# Editing a minibinder against a bacterial TPR repeat

The target is a bacterial TPR repeat protein, possibly just one domain of it.

Target sequence: MKTIYGIIAHTVFALTLTLSQTAAASADNTQENTGIHAAMKLYSQALPLDIDSPKRAELLDQSASILQNVIENNPESLEAHRKLMGVYLLKQDYSNGIRTMQSAITLSPEDPKLFITLAFLYEHSGAFEYAKAMLNQALALDPNQKIAKEYKIVIQQKIDALNMDQLHKGKKLMGANHGKPADTTHPPIDPK

Starting binder: DKEESEAIILLFLRRYRRDLRRYDDDDDDDDDDDDRRRRRRRRAIESLMMLIIYFAGFINVDD

Computed backbone of the complex, before any changes:
């Protein structure tokens, strides 16, 4: 009888320890998942509102605050970083979006979607060459990524337009600054 | 729905690319039609907002 009780007590103790460890892991995931779910409910309520609505801004601020807290307590939660990035995109908060994406890339450095999204953030921050570099990185990871291919064409068009504007300005300044035209299509200035 | 999200992003990027080209081609455009200019600006803003929404979804699609 003592031997049977010893075996049962040991088996129950081992099962209790295993269930407690599983319950603790589930509680940590539950806190993370509960926070993410609450933030995404606010995000979903903000989506249909006018971009200028104070209520929209309020909902997105609350959603961001919850996700920041989830990340503080779960710093390796890639999902919380991705969700917070979505909130910063809707807020058009490109500074905070870039910082969040850089952290997400540390957690998942081989996901081309992160680099494509970072390119979007750089484009809207005016950093077109950085955006192009991120799209090249996405294509290095997945050469057939259709979004990266198409978006790189868009970014190159913006870069080319800026270069053409600078070239046009340079031609006007050069023509005005040099007293001796290399081109005879302009009539000479008459002496007084 | 990953493939649907990607297809929608591609559609809006192609529209965005097209609108950028038209904007450049219209530098010498006559200012007779403020309604036409207002409609073009509204479409550009709508396209940007749709890209923002779909990029927010795109980054959250699990592979």
């Amino acid at each position: 009888m003592k031997t049977i009780y010893g075996i049962i007590a040991h088996t129950v103790f081992a099962l209790t320890l295993t269930l407690s460890q599983t319950a603790a892991a589930s509680a940590d995931n539950t806190q993370e998942n509960t926070g993410i779910h609450a933030a995404m409910k606010l995000y979903s309520q903000a989506l249909p509102l006018d971009i200028d609505s104070p209520k929209r801004a309020e909902l997105l601020d609350q959603s961001a605050s919850i996700l920041q807290n989830v990340i503080e307590n779960n710093p390796e939660s890639l999902e919380a970083h991705r969700k917070l990035m979505g909130v910063y995109l809707l807020k058009q908060d490109y500074s905070n979006g870039i910082r969040t994406m850089q952290s997400a890339i540390t957690l998942s450095p081989e996901d081309p979607k992160l680099f494509i999204t970072l390119a979007f953030l750089y484009e809207h921050s005016g950093a077109f060459e950085y955006a192009k570099a991120m799209l090249n990185q996405a294509l290095a990871l997945d050469p057939n990524q259709k979004i990266a291919k198409e978006y790189k064409i868009v970014i190159q068009q913006k870069i080319d337009a800026l270069n053409m504007d600078q070239l046009h300005k340079g031609k006007k300044l050069m023509g005005a600054n040099h007293g001796k035209p290399a081109d005879t299509t302009h009539p000479p200035i008459d002496p007084k | 729905d990953k493939e649907e999200s990607e297809a929608i992003i591609l559609l809006f990027l192609r529209r965005y690319r097209r609108d950028l080209r038209r904007y450049d081609d219209d530098d010498d455009d006559d200012d007779d039609d403020d309604d036409r200019r207002r409609r073009r600006r509204r479409r550009a803003i709508e396209s940007l907002m749709m890209l923002i929404i779909y990029f927010a979804g795109f980054i959250n699609v699990d592979d």

Every structure and outcome here is a computational prediction, judged at the binding interface rather than measured.

## L10A

L10, on the binder's first helix, rests against the target's K146, I147 and E150. Against the target, L10A makes for a worse predicted binder.

The variant has no reliable modelled position on the target. Alanine is probably too short to cover I147 and the hydrocarbon stems of its charged neighbors. The starting design stays on as the incumbent, the best so far.

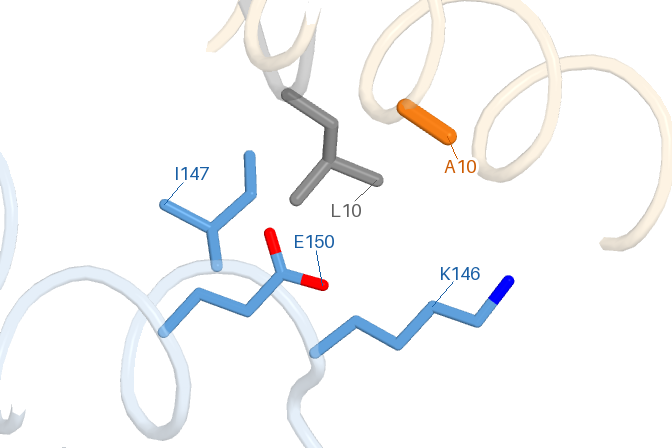
L10A beside the target's K146, I147 and E150, with the old side chain in gray, the new one in orange and target residues in blue. Throughout, dashed lines are the polar contacts of just the one model drawn; the text counts only contacts that most of the models share.

## L20G/I53D/D62W

The binder's L20, on the first helix, touches target K158, and I53, on the second, touches target L47. D62, in the binder's tail, forms a salt bridge with target R82. Put simply, this trio is predicted to make the binder stick less tightly.

No dependable binding arrangement emerges. Glycine can loosen a helix, aspartate is a poor partner for leucine, and tryptophan cannot form a salt bridge, so any of them could be responsible.

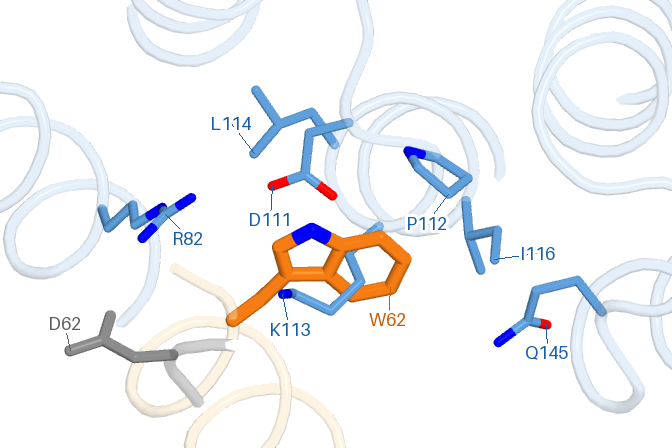
D62W laid onto the earlier pose, near target R82, D111, K113 and L114.

## M49Y

M49, on the binder's second helix, leans on I51 in a target loop. So here's the deal with the M49Y variant: it is predicted to bind about the same.

Tyrosine touches the same isoleucine and finds no new partner. There seems to be room for a ring but no reward for it, and the incumbent keeps methionine.

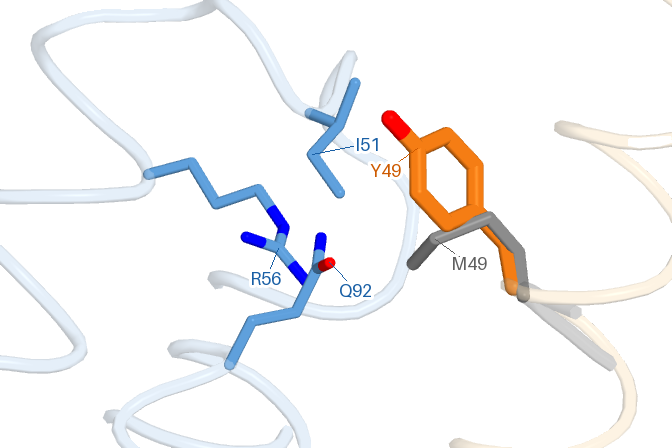
M49Y with the target's I51, R56 and Q92.

## L10R/L13M/I59L

The binder's L10 covers target K146, I147 and E150, while L13 meets target E150 and Y151. At the end of the binder's second helix, I59 nestles among target R82, M85, M101, L114 and T117. In this binder, the combination reduces predicted binding.

The modelled complex becomes uncertain. Arginine brings a positive charge close to target K146 and the greasy I147, which makes it a suspect, but the edits cannot be separated here.

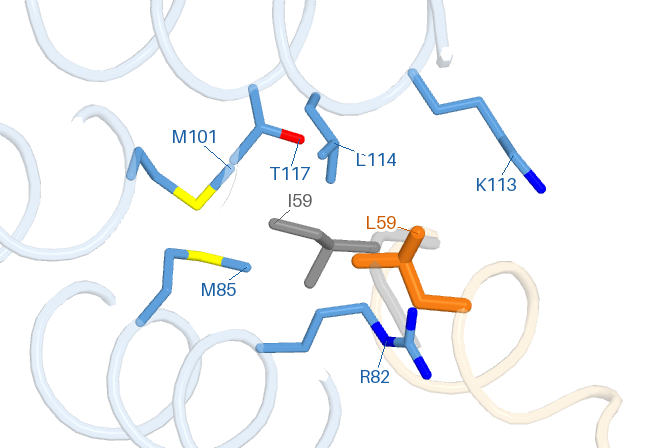
I59L among the target's R82, M85, M101, L114 and T117.

## R17W/L20F/I59W

On the binder's first helix, R17 pairs with target E150 and lies along I153, V154 and Q157, while L20 touches target K158. Binder I59 occupies the pocket around target M85 and L114. These aromatic replacements make for a worse binder in the prediction.

The variant finds no convincing placement. Losing the salt bridge could matter, as could forcing tryptophan into a space that held isoleucine.

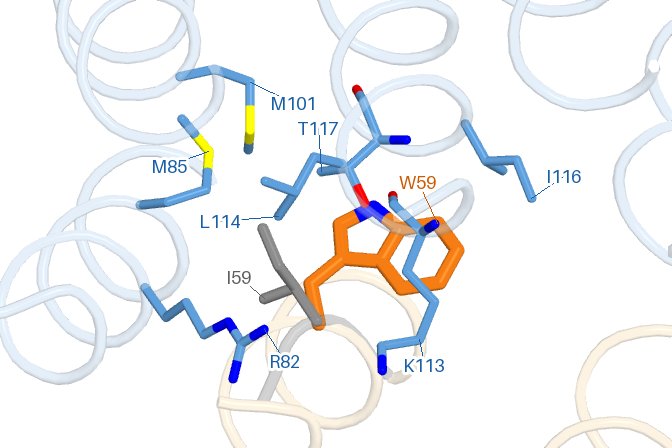
I59W laid onto the earlier pose, among target R82, M85, M101, L114 and T117.

## E6L

E6, early in the binder's first helix, touches the target's I147. Put simply, E6L is expected to loosen the binder's grip.

Leucine sounds like a natural partner for isoleucine, yet the model cannot place this variant with any certainty. The old contact doesn't explain why, though nearby target Q145 and K146 may suit a polar side chain.

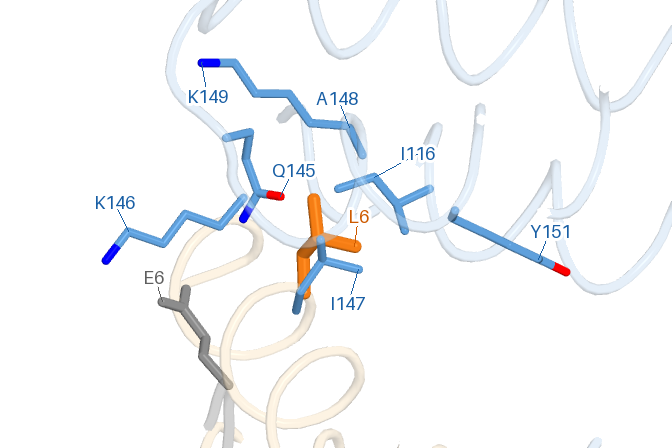
E6L laid onto the earlier pose, near target Q145, K146 and I147.

## I59V

Binder I59 reaches the target's M85, M101 and L114, with R82 and T117 alongside. Here's the deal with I59V: its predicted binding is worse.

No trustworthy complex comes out. Valine is just one carbon smaller, so this largely hydrophobic pocket may need a side chain long enough to fill it.

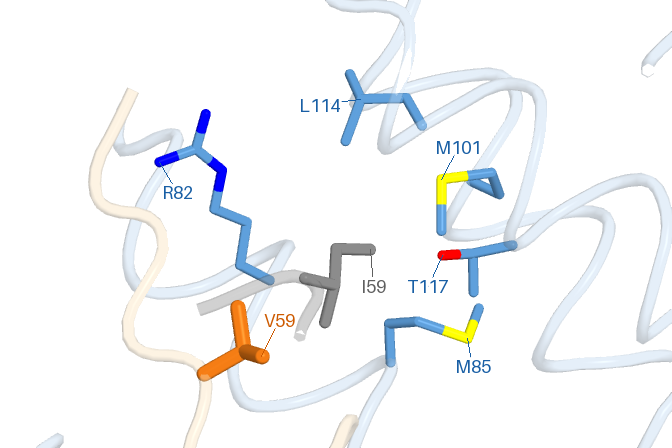
I59V laid onto the earlier pose, among target R82, M85, M101, L114 and T117.

## F58L

F58, late in the binder's second helix, lies against target K113, I116 and I147. In this binder, F58L lowers predicted binding.

The binder's placement again becomes doubtful. Leucine is still hydrophobic, but it probably cannot span these residues as a broad, flat ring does. The starting design remains the incumbent.

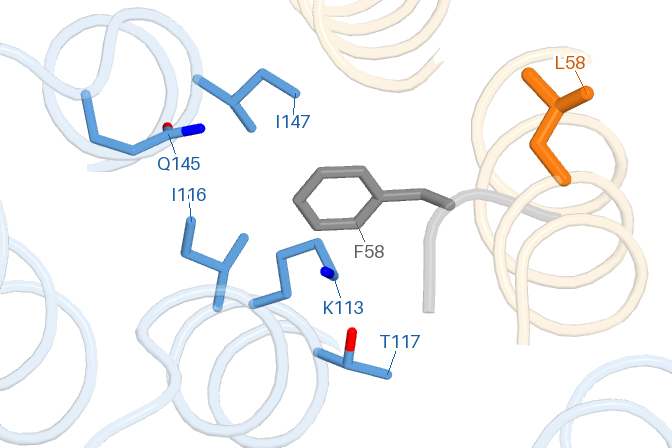
F58L laid onto the earlier pose, near target K113, I116 and I147.

## M49D

The binder's M49 has target I51 as its partner. Against the target, M49D makes for a far better predicted binder.

Aspartate forms a hydrogen bond with target H124. Meanwhile, binder Y16 loses its hydrogen bond to target E123, and binder R17 and L20 let go of target V154 and K158. Since tyrosine made little difference here, a short, charged group seems more useful than bulk, although the new bond may not explain the whole gain. M49D is carried forward in the new incumbent.

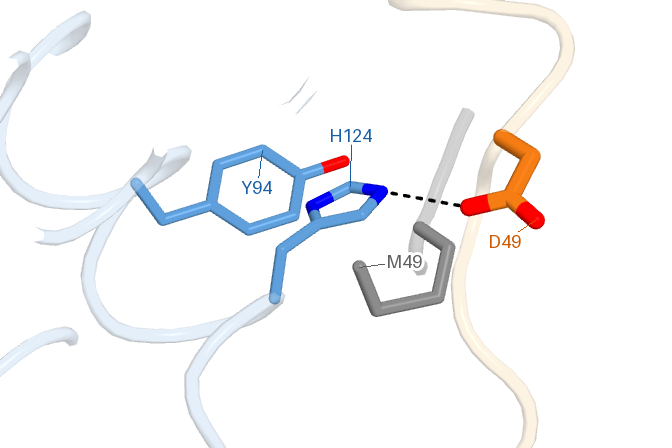
M49D near target Y94 and H124, with the old binder laid onto the new pose.

## F55L

F55, on the binder's second helix, spreads across target I116, T117, F120 and Y151. Put simply, F55L makes the modelled binder stick less tightly.

Leucine keeps target T117 and F120 and picks up L89, but gives up I116 and Y151. Elsewhere, binder Y16 and R17 recover their contacts with target E123 and V154, and binder L48 reaches target F120. Those gains apparently don't make up for the lost ring in this setting, and F55 stays.

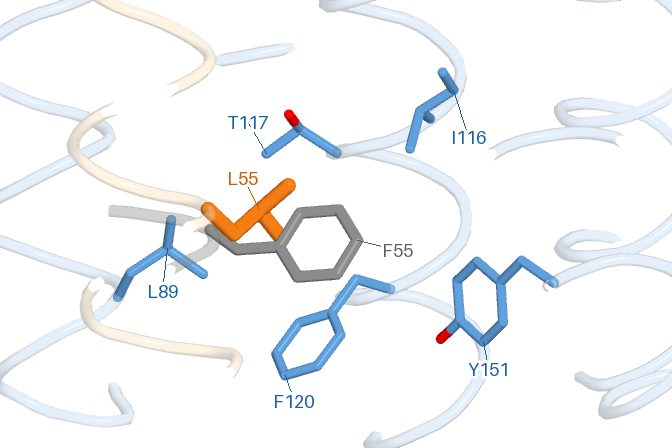
F55L among the target's L89, I116, T117, F120 and Y151.

## I59L

In the incumbent, I59 touches target R82, M85 and T117, and its backbone forms a hydrogen bond with R82. So here's the deal with I59L alone: predicted binding is about the same.

Leucine holds on to target M85 and T117, while the links to target R82 disappear, including the salt bridge from binder D62. Having the same size and greasiness as isoleucine probably makes it an adequate substitute. The incumbent is unchanged.

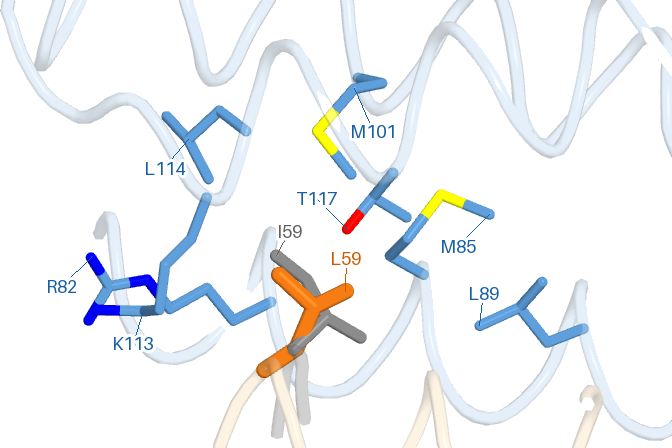
I59L near the target's R82, M85, L89 and T117.

## R17E/F55L/I59L

Binder R17 pairs with target E150 and touches I153. Binder F55 covers target I116, T117, F120 and Y151, and binder I59 meets target R82, M85 and T117. In this binder, the three edits together greatly boost predicted binding.

The binder shifts on the target. Its E17 forms a salt bridge with target K158 and touches V154, despite sitting near the like-charged E123. Binder L55 settles against target L89 and F120, while binder L59 now reaches target M101 and L114 as well as R82, M85 and T117.

The shift also brings new binder-to-target links: E6 hydrogen-bonds to Q145, Y16 moves from V154 to H124, and R42 pairs with D50. Binder L13 leaves target E150.

On their own, F55L hurt and I59L was neutral. It is tempting to credit R17E, but it is never tested alone, and the leucines may simply fit the shifted arrangement better. All three join M49D in the new incumbent.

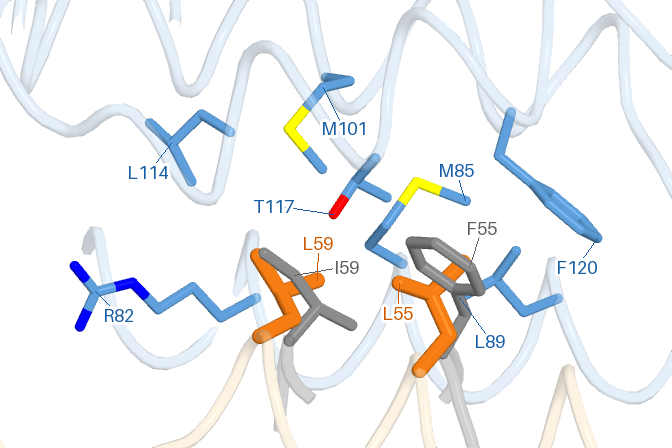
I59L and F55L with target R82, M85, L89, M101, L114, T117 and F120.

## E17F

The binder's E17 pairs with target K158, touches V154 and sits close to E123. Against the target, E17F makes for a far worse predicted binder.

The model no longer settles on a credible complex. Phenylalanine removes any repulsion from target E123, but it also removes the salt bridge and adds a bulky ring between charged residues. The pairing with K158 is probably worth more than the repulsion costs.

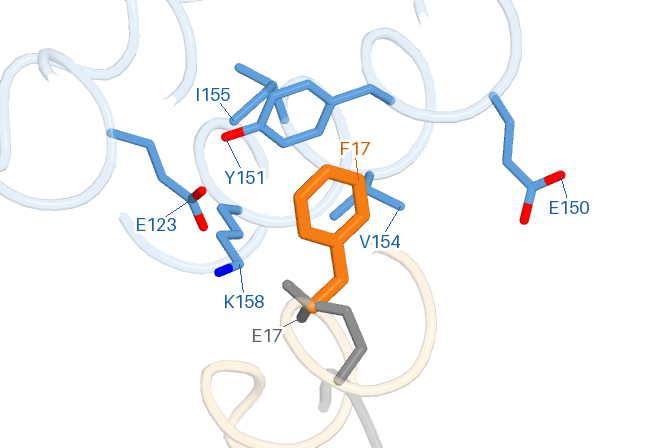
E17F laid onto the earlier pose, near target E123, V154 and K158.

## L51F

L51, on the binder's second helix, rests on target F120. Put simply, L51F is predicted to weaken the binder's hold.

The new ring still touches F120, and binder Y16 gains a hydrogen bond to target H124. These contacts don't account for the decline, and leucine stays.

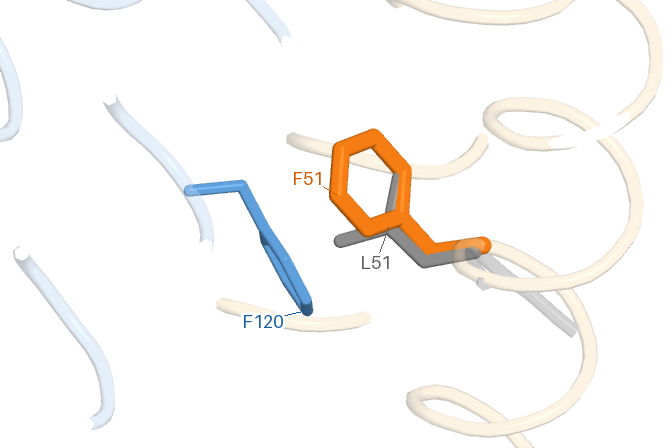
L51F beside the target's F120.

## I45Y

I45, also on the binder's second helix, touches the target's I51. Here's the deal with I45Y: it is expected to bind worse.

Tyrosine finds no lasting partner. Binder R42 loses its salt bridges with target D50 and D52, and binder D49 loses touch with target I51. The larger side chain may unsettle the fit along this whole target loop, so I45 is retained.

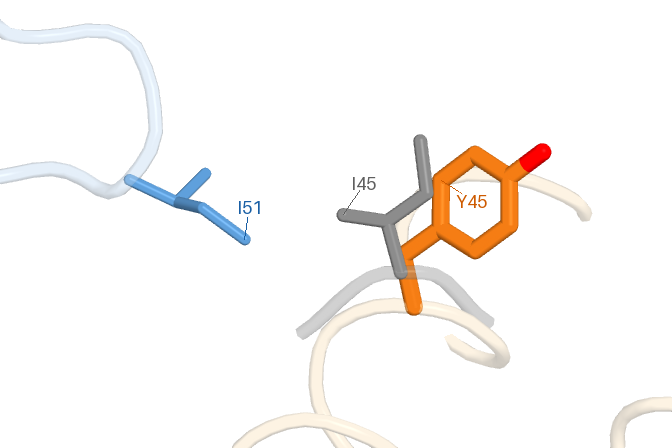
I45Y beside the target's I51.

## A56G

A56, on the binder's second helix, only grazes target Y43, G86 and L89. In this binder, A56G sharply reduces predicted binding.

Glycine keeps just a faint contact with target L89, and binder I53 picks up target L90. Such small changes hardly explain so large a drop. Alanine's methyl group may fill a snug gap, and glycine's flexibility may weaken the helix that carries much of the interface.

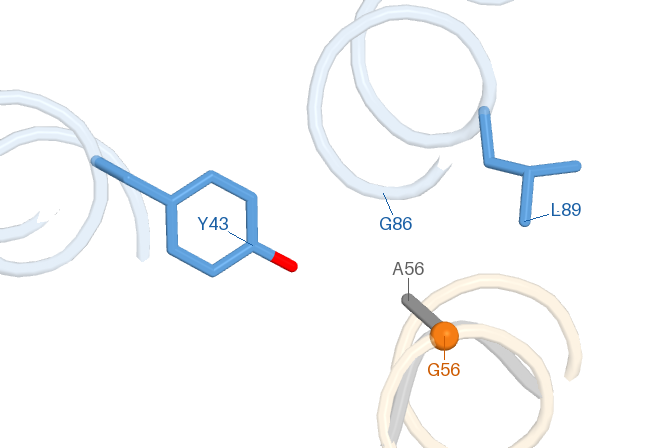
A56G near the target's Y43, G86 and L89.

## L59Q

Binder L59 sits among target R82, M85, M101, L114 and T117. Against the target, L59Q makes for a much worse binder in the model.

The variant cannot be placed reliably. Glutamine is close to leucine in size, but burying its polar amide among methionines and a leucine is likely costly. The incumbent keeps L59.

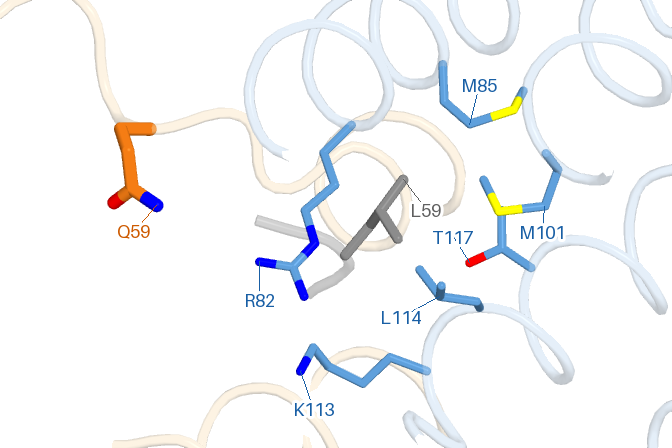
L59Q laid onto the earlier pose, among target R82, M85, M101, L114 and T117.

## I9V

I9, on the binder's first helix, touches the target's I147. Put simply, I9V is predicted to make this binder stick more tightly.

Valine keeps that contact, while binder E6 now touches target K146 and hydrogen-bonds to its backbone. The smaller side chain may let this end of the helix settle closer. I9V is carried forward.

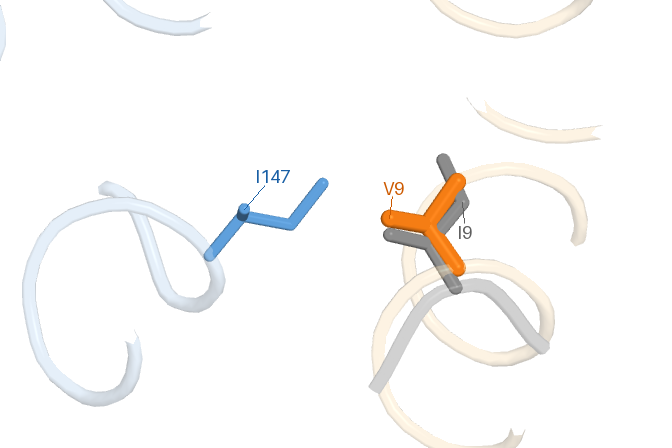
I9V beside the target's I147.

## The final design: I9V/R17E/M49D/F55L/I59L

This last incumbent is the best design overall. Its modelled interface is high in confidence, and its predicted binding is far better than the starting design's.

Final binder: DKEESEAIVLLFLRRYERDLRRYDDDDDDDDDDDDRRRRRRRRAIESLDMLIIYLAGFLNVDD

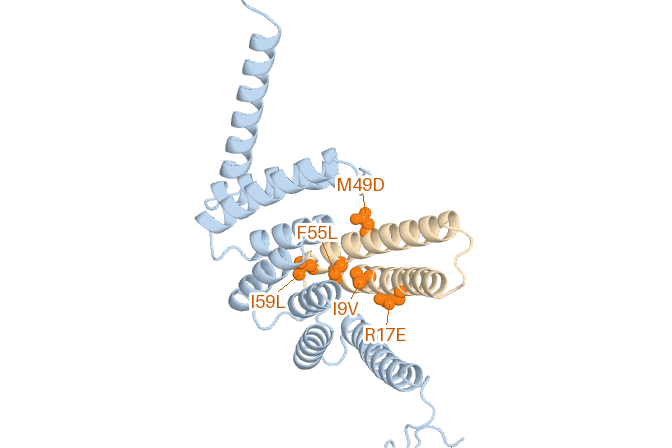
The final complex, with the target in pale blue, the binder in pale orange and the side chains that differ from the start as orange spheres.

## What this target wants

The predictions favor a hydrophobic face on the binder's second helix. Position 59 does best with leucine or isoleucine in the pocket formed by target M85, M101 and L114. Position 58 favors a ring against target K113, I116 and I147, and position 56 prefers alanine to glycine. Binder L48, L51, I52 and L55 gather around target F120, though leucine at 55 is favored only in the company of R17E and I59L.

On the first helix, the predictions favor valine at 9 and leucine at 10 against target I147, with glutamate at 6 to hydrogen-bond to target Q145 and K146.

Charges complete the modelled fit. Binder E17 pairs with target K158, and binder D49, which first reached target H124, pairs with target R56 in the final design. Binder R14 meets target E150, and binder R42, with I45 nearby, holds target D50 and D52.

The predictions argue against shrinking binder positions 10, 56, 58 or 59, putting a polar group at 59, replacing the glutamates at 6 and 17 with greasy residues, or adding rings at 45 and 51. They also suggest retesting edits in combination, since a side chain that fits poorly in one arrangement can be part of a much better one.